Design review: a minibinder against a Vibrio C39 peptidase domain protein

The target is a cysteine peptidase family C39 domain-containing protein from Vibrio.

Target sequence: IYNKRFKRDFQRAAFLLCVDFGGFSVMRKLGSSVVSPLSGRYVLGGKMRRVVQQDRTGCGLACIAILAGTEYSNVKDRALDLFNLESSDEFYTNASELQKLGQEFNLNVGAKRRVFKGFNALPDLAILAINYRENEDTWHWVVYCRDEGNEFVIDPKKAVKAERRTDFERLAKSTRWFIAVKRT

Starting binder sequence: DDDDYDDDDDGGWSHQSRAARLRRLLRRALRDGGSVADAVREFLESDDEEPPISEELMLRTIREVLASA

Predicted structure:
Amino acid sequence: IYNKRFKRDFQRAAFLLCVDFGGFSVMRKLGSSVVSPLSGRYVLGGKMRRVVQQDRTGCGLACIAILAGTEYSNVKDRALDLFNLESSDEFYTNASELQKLGQEFNLNVGAKRRVFKGFNALPDLAILAINYRENEDTWHWVVYCRDEGNEFVIDPKKAVKAERRTDFERLAKSTRWFIAVKRT
Amino acid sequence: DDDDYDDDDDGGWSHQSRAARLRRLLRRALRDGGSVADAVREFLESDDEEPPISEELMLRTIREVLASA
Repeated sequence: IYNKRFKRDFQRAAFLLCVDFGGFSVMRKLGSSVVSPLSGRYVLGGKMRRVVQQDRTGCGLACIAILAGTEYSNVKDRALDLFNLESSDEFYTNASELQKLGQEFNLNVGAKRRVFKGFNALPDLAILAINYRENEDTWHWVVYCRDEGNEFVIDPKKAVKAERRTDFERLAKSTRWFIAVKRT
Repeated sequence: DDDDYDDDDDGGWSHQSRAARLRRLLRRALRDGGSVADAVREFLESDDEEPPISEELMLRTIREVLASA
């Protein structure tokens, strides 16, 4: 059974990606040659793609989708089940909930947010709490990645136009916490 | 300074709030026949990070959920 759990999780993620890539053509792919990409960890280590949140409060869900290399709807479906939510509910996630949701997608998300002390002190992969507003107690989740000299943030907010953010001076001023993410 | 990231028409999208998290816990407790006090305790025990949630925001959130229940 040395690969069965990992292979099953990878197959589920790859299947969902195939559904999203082709939309209704997933059924047609049953009769075509499809080269599956490597495991979801290659998505985390290589070519992260931005996923735009589809709900007002869905930035945490989108961060998991970005890290897992899957579609927003896949993460939302698991969140509805895991947290006993309805589709119309608000989707708020603290670090513990992001950890639990991330486990469904084979991600090692830290259970606690930690004080942000600059980008040079961050691990190579993290979820950042930016735009903290003390009087409202509100913030926004984004993904930070550092990979072989490439350093960027992926922001799932709909109004953000950039695939990757590198405005680190502005980001540093507004970032209060981070959650470490480890590759498994 | 180019502010591509502060679009006025985002409509409040893209933020987390401890008020909304508390609201979720309260609604779950009400659906499951649980206690509001237990939901508040769970929230407070799991939300020990700084700064603490303001009492005013917490009480307002509780009142709003109970009024809509």

Every structure here, and every gain, loss or lack of change in binding, is a computed estimate and not a measurement.

The first trial puts histidine in place of the binder's Ser14, and the predicted hold on the target is weaker. This loop serine hydrogen-bonds to target Gln53, bonds through its backbone to Arg56 and His140, and rests against His140 and Lys157. The variant has no reliable pose, suggesting that a ring fits poorly here. The starting design remains the current lead.

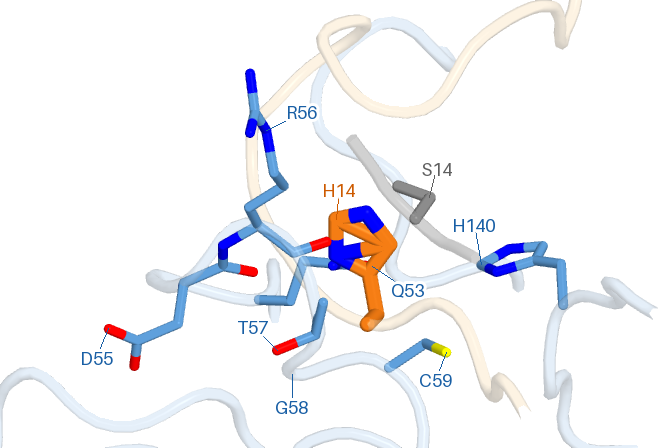
Histidine (orange) in place of binder Ser14 (gray), laid onto the earlier pose, with target residues including Gln53, Arg56 and His140 in blue. Dashes in these pictures mark polar contacts in a single prediction; the text goes by what most predictions agree on, which may be fewer bonds.

With tyrosine in place of Arg21, in the binder's first helix, modelled target engagement is comparable to the current lead's. Arginine lies against target Asn94 and forms a salt bridge with Glu97; tyrosine touches both and hydrogen-bonds to Asn94. The pose shifts, bringing binder Glu55, Met58 and Leu59 onto target Phe10 but breaking the salt bridge from binder Glu49 to target Arg113. These changes may cancel, and the mutation is not kept.

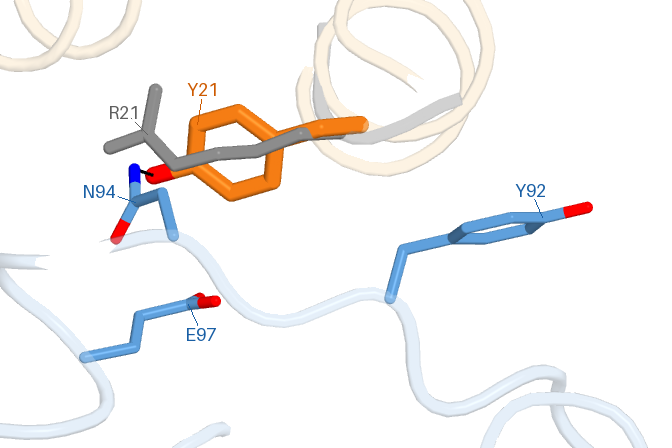
Tyrosine in place of binder Arg21 near target Tyr92, Asn94 and Glu97, with the old binder laid onto the new pose.

Glutamine in place of Arg18, in the same helix, is predicted to make the binder stick less tightly. The arginine pairs with target Asp137 but also sits near the like charge of target Arg113. With glutamine, no dependable pose emerges, so the salt bridge probably outweighs any repulsion. Arg18 stays.

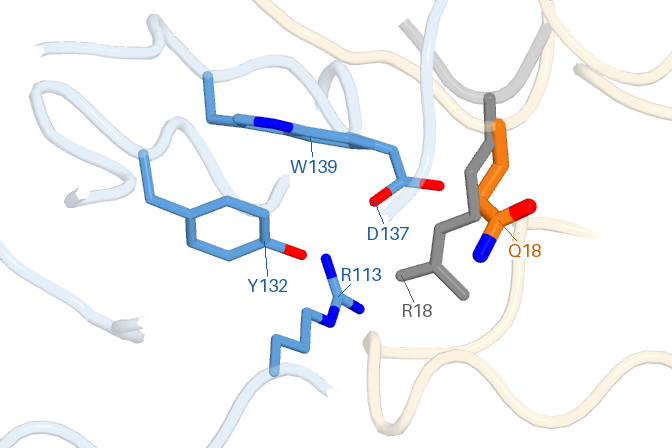
Glutamine in place of binder Arg18, laid onto the earlier pose beside target Arg113, Asp137 and Trp139.

Asparagine in place of the binder's Ser17 appears in the prediction to impair binding. This loop serine only grazes target Tyr92 and the stretch from Glu136 to Trp139, yet the variant cannot be placed with confidence and is dropped. Such light contacts do not explain the loss, though the position may need a small residue.

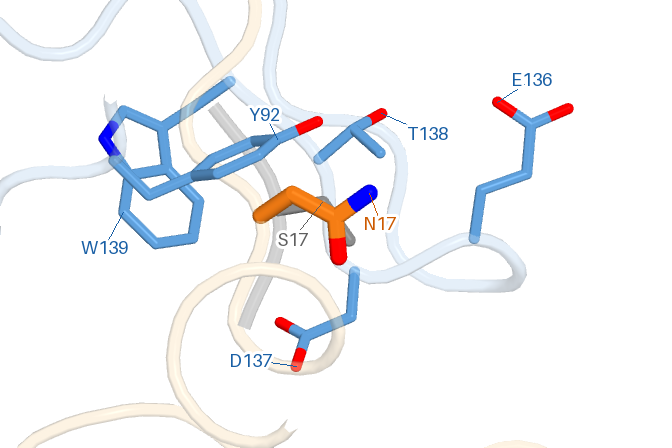
Asparagine in place of binder Ser17, laid onto the earlier pose near target Tyr92 and Glu136 through Trp139.

For asparagine in place of both Arg23 and Leu57 of the binder, the computed verdict is weaker binding. Arg23, in the first helix, forms a salt bridge with target Glu90, while Leu57, in the third, brushes target Glu136 and Asp137. The variant lacks a convincing pose, and neither mutation can be blamed separately. Both are discarded.

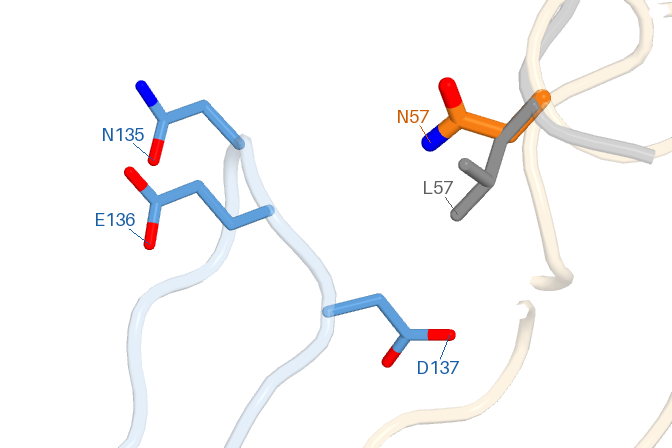
Asparagine in place of binder Leu57, laid onto the earlier pose near target Asn135, Glu136 and Asp137.

With glutamine in place of Asp4 and arginine in place of His15, both in the binder's opening loop, predicted binding improves. Position 4 stays peripheral, skimming target Val160 and Lys161 instead of Ala159. His15 simply rests on target Thr138, whereas arginine hydrogen-bonds to that side chain and to the backbones of Asn131 and Thr138, and lies against Thr138, Trp139 and the similarly charged Arg133.

Elsewhere, binder Arg18 gains a backbone bond with target Asp137. Binder Tyr5 leaves target Val160, and binder Ser14 loses its side-chain bond to target Gln53 and its packing against His140. Arginine's reach and hydrogen-bond donors plausibly help, although the trial does not separate the mutations. The double variant becomes the current lead.

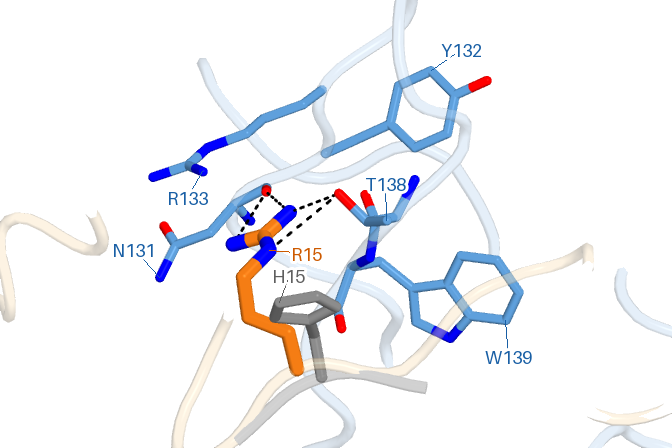
Arginine in place of binder His15 near target Asn131, Arg133, Thr138 and Trp139, with the old binder laid onto the new pose.

In the variant with serine in place of Arg15, the binder's expected hold is far weaker. No trustworthy pose remains. Serine is presumably too short to reproduce arginine's bonds to target Asn131 and Thr138 or its packing against Trp139, and it is not adopted.

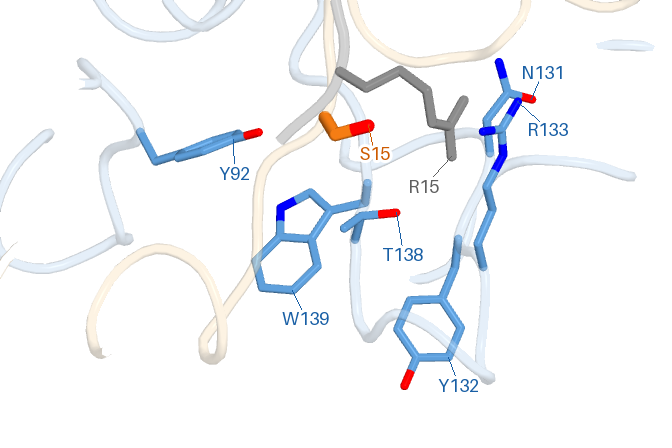
Serine in place of binder Arg15, with target Asn131, Arg133, Thr138 and Trp139.

Histidine in place of the binder's Leu57 reduces computed target engagement. Leucine lightly touches target Glu136 and Asp137, and histidine only Glu136. The pose moves: binder Asp10 gains a salt bridge to target Lys157 and binder Ser14 regains its bond to target Gln53, but binder Arg18 loses its backbone bond and packing with target Asp137. The cost may therefore be indirect. Leu57 is retained.

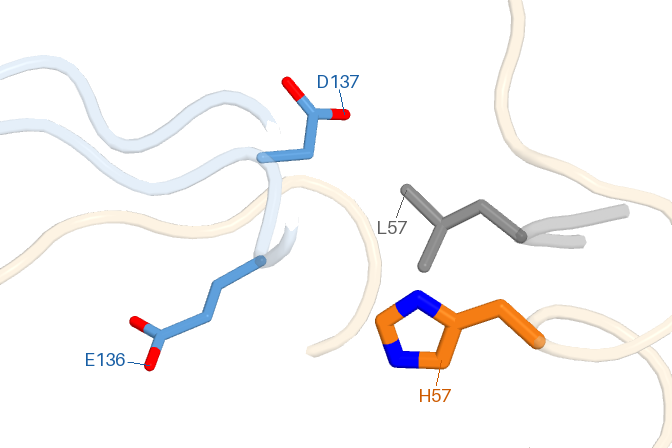
Histidine in place of binder Leu57, beside target Glu136 and Asp137.

Methionine in place of Arg15 is expected to make the binder stick far less tightly, and it yields no reliable pose. Methionine is long and flexible, but its side chain cannot donate arginine's hydrogen bonds to target Asn131 and Thr138. Read alongside serine, this suggests that neither length nor polarity alone is enough. The current lead stands.

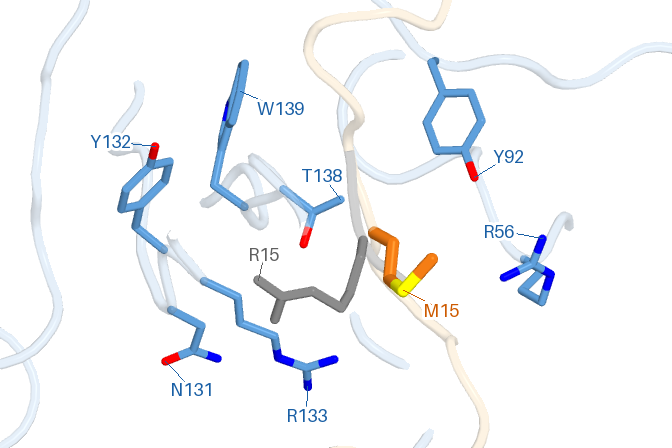
Methionine in place of binder Arg15, with target Asn131, Arg133, Thr138 and Trp139.

Tyrosine in place of Arg24, in the binder's first helix, appears to improve modelled binding. Both residues lie against target Leu85, and tyrosine gives up a salt bridge with target Glu97. As the pose adjusts, binder Gln4 bonds to the backbone of target Lys161, and binder Tyr5 and Asp7 settle against target Val160 and Asn131 respectively, while binder Ala20 leaves target Tyr92. An aromatic ring may suit the leucine better, or the benefit may come from the repositioning. This variant becomes the current lead.

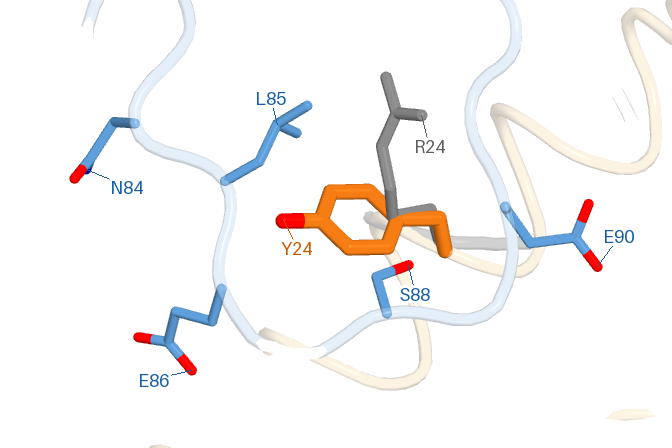
Tyrosine in place of binder Arg24 near target Asn84, Leu85 and Glu86, with the old binder laid onto the new pose.

For aspartate in place of the binder's Ser14, the prediction is much weaker binding. Serine's backbone bonds to target Gln53 and His140, and aspartate's to Arg56 and His140. Both touch target Lys157, with which aspartate adds a salt bridge. However, the pose shifts, and binder Gln4, Asp6 and Trp13 lose contacts with target Lys161, Lys157 and Gln53 respectively. As with histidine, a larger side chain seems to disturb the loop, so serine stays.

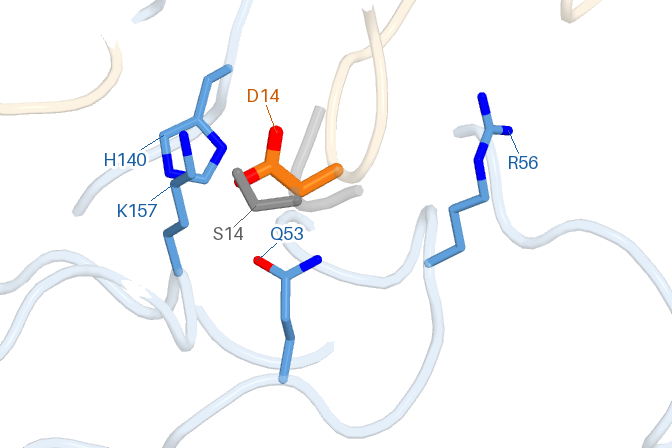
Aspartate in place of binder Ser14, among target Gln53, Arg56, His140 and Lys157.

With aspartate in place of the binder's Ser17, computed binding deteriorates sharply. Serine makes only glancing contact with target Tyr92, Asp137 and Thr138, and the variant finds no dependable pose. Size could account for both this and the asparagine result, with repulsion from Asp137 a possible added penalty. The mutation is dropped.

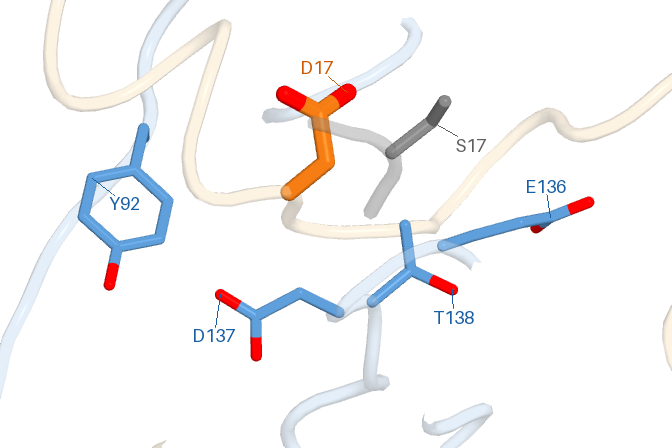
Aspartate in place of binder Ser17, near target Tyr92, Glu136, Asp137 and Thr138.

In the variant with phenylalanine in place of Arg18, the binder's modelled hold is far weaker. In the current lead, arginine nestles against target Tyr92, Asp137 and Trp139 and holds Asp137 by both a salt bridge and a backbone bond. Phenylalanine, like glutamine, leaves the pose uncertain, which points to a need for the positive charge. Arg18 is kept.

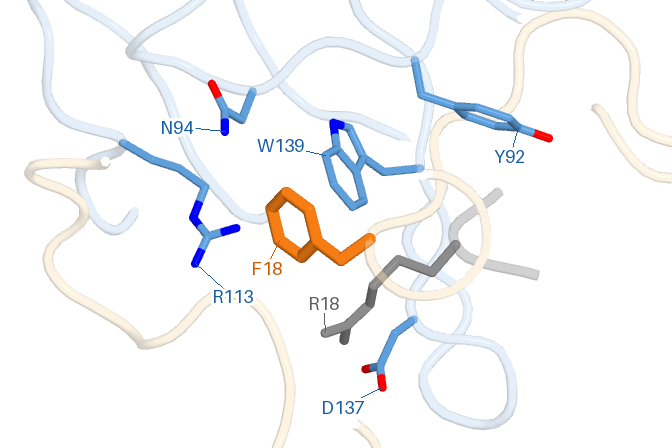
Phenylalanine in place of binder Arg18, with target Tyr92, Arg113, Asp137 and Trp139.

Glutamate in place of Asp48, in the loop after the binder's second helix, greatly reduces predicted target engagement. Aspartate just reaches target Asn94 and Ser96, while glutamate makes no lasting contact. Binder Gln16 gains a bond to target Thr93, but binder Gln4 and Arg21 lose theirs to the backbones of target Lys161 and Tyr92. The local contacts do not explain so large a loss. Asp48 remains.

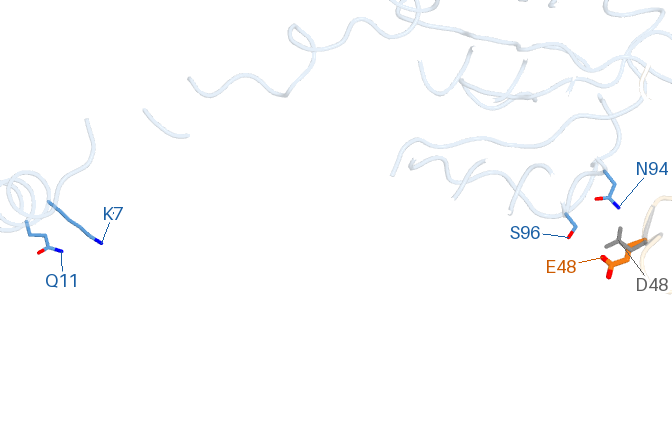
Glutamate in place of binder Asp48, with target Lys7, Gln11, Asn94 and Ser96.

Asparagine in place of Gln16, in the opening loop, is predicted to make the binder stick more tightly. Both residues fit against target Tyr92, Trp139 and Trp141 and bond to the backbones of Thr93 and Trp139. Asparagine gives up glutamine's bond to the backbone of target Thr57 and its contact with Cys59. Binder Arg28 gains a bond to the backbone of target Asn84, and binder Arg15 comes off target Trp139. The shorter amide may sit more comfortably among the aromatics, though the contacts alone do not show why. This variant becomes the current lead.

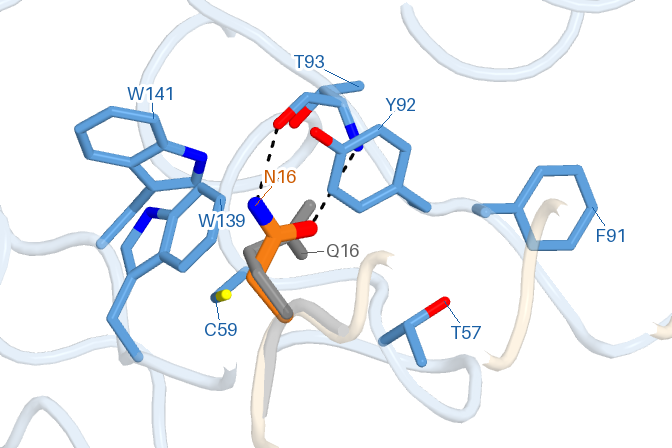
Asparagine in place of binder Gln16, among target Thr57, Cys59, Tyr92, Thr93, Trp139 and Trp141.

For aspartate in place of the binder's Ser17, now tried on this lead, the computed verdict is again much weaker binding. Serine faintly touches target Thr57, Tyr92, Asp137 and Thr138, and the variant cannot be placed reliably. Shortening the neighboring residue apparently does not make aspartate acceptable, and serine is retained.

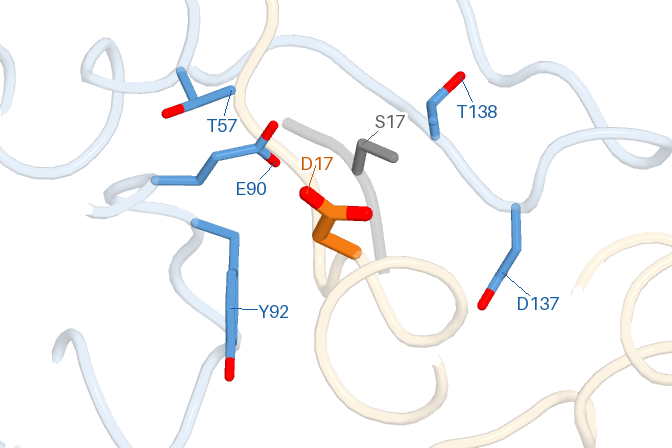
Aspartate in place of binder Ser17, near target Thr57, Glu90, Tyr92, Asp137 and Thr138.

The best design overall carries Gln4, Arg15, Asn16 and Tyr24. It is predicted to bind far better than the start, with a confidently modelled interface.

Final binder sequence: DDDQYDDDDDGGWSRNSRAARLRYLLRRALRDGGSVADAVREFLESDDEEPPISEELMLRTIREVLASA

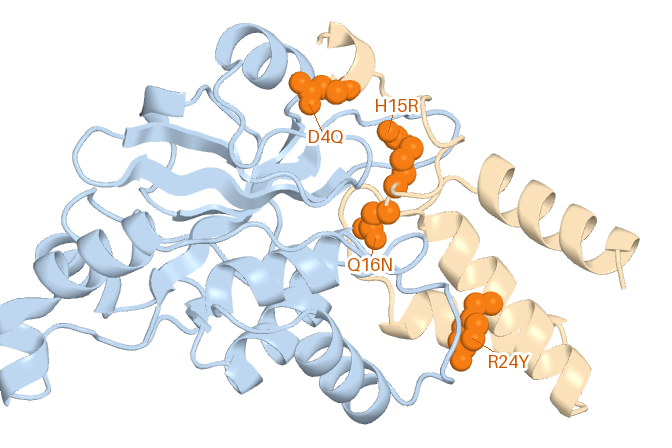
The final complex, with the target in pale blue, the binder in pale orange and side chains that differ from the start as orange spheres.

The predictions favor an interface built around binder residues 13 to 18. Trp13 lies along target Gln53 to Arg56, and small serines suit positions 14 and 17. Position 15 favors arginine, a long hydrogen-bond donor that reaches target Asn131 and Thr138. Position 16 favors a short amide among target Tyr92, Trp139 and Trp141, and position 18 an arginine paired with target Asp137.

Around this core, the predictions prefer tyrosine at binder position 24 against target Leu85, while position 21 accepts arginine or tyrosine. Acidic binder residues pair with target Arg113, Arg133, Lys157 and Arg170 in the final model, though no trial tests those pairs directly. The changes to avoid are larger or acidic residues at 14 and 17, serine or methionine at 15, and loss of the charge at 18. Light contact is no sign that a position is free to change: binder Ser17, Asp48 and Leu57 scarcely meet the target when mutated, yet every replacement tried there lowers predicted binding.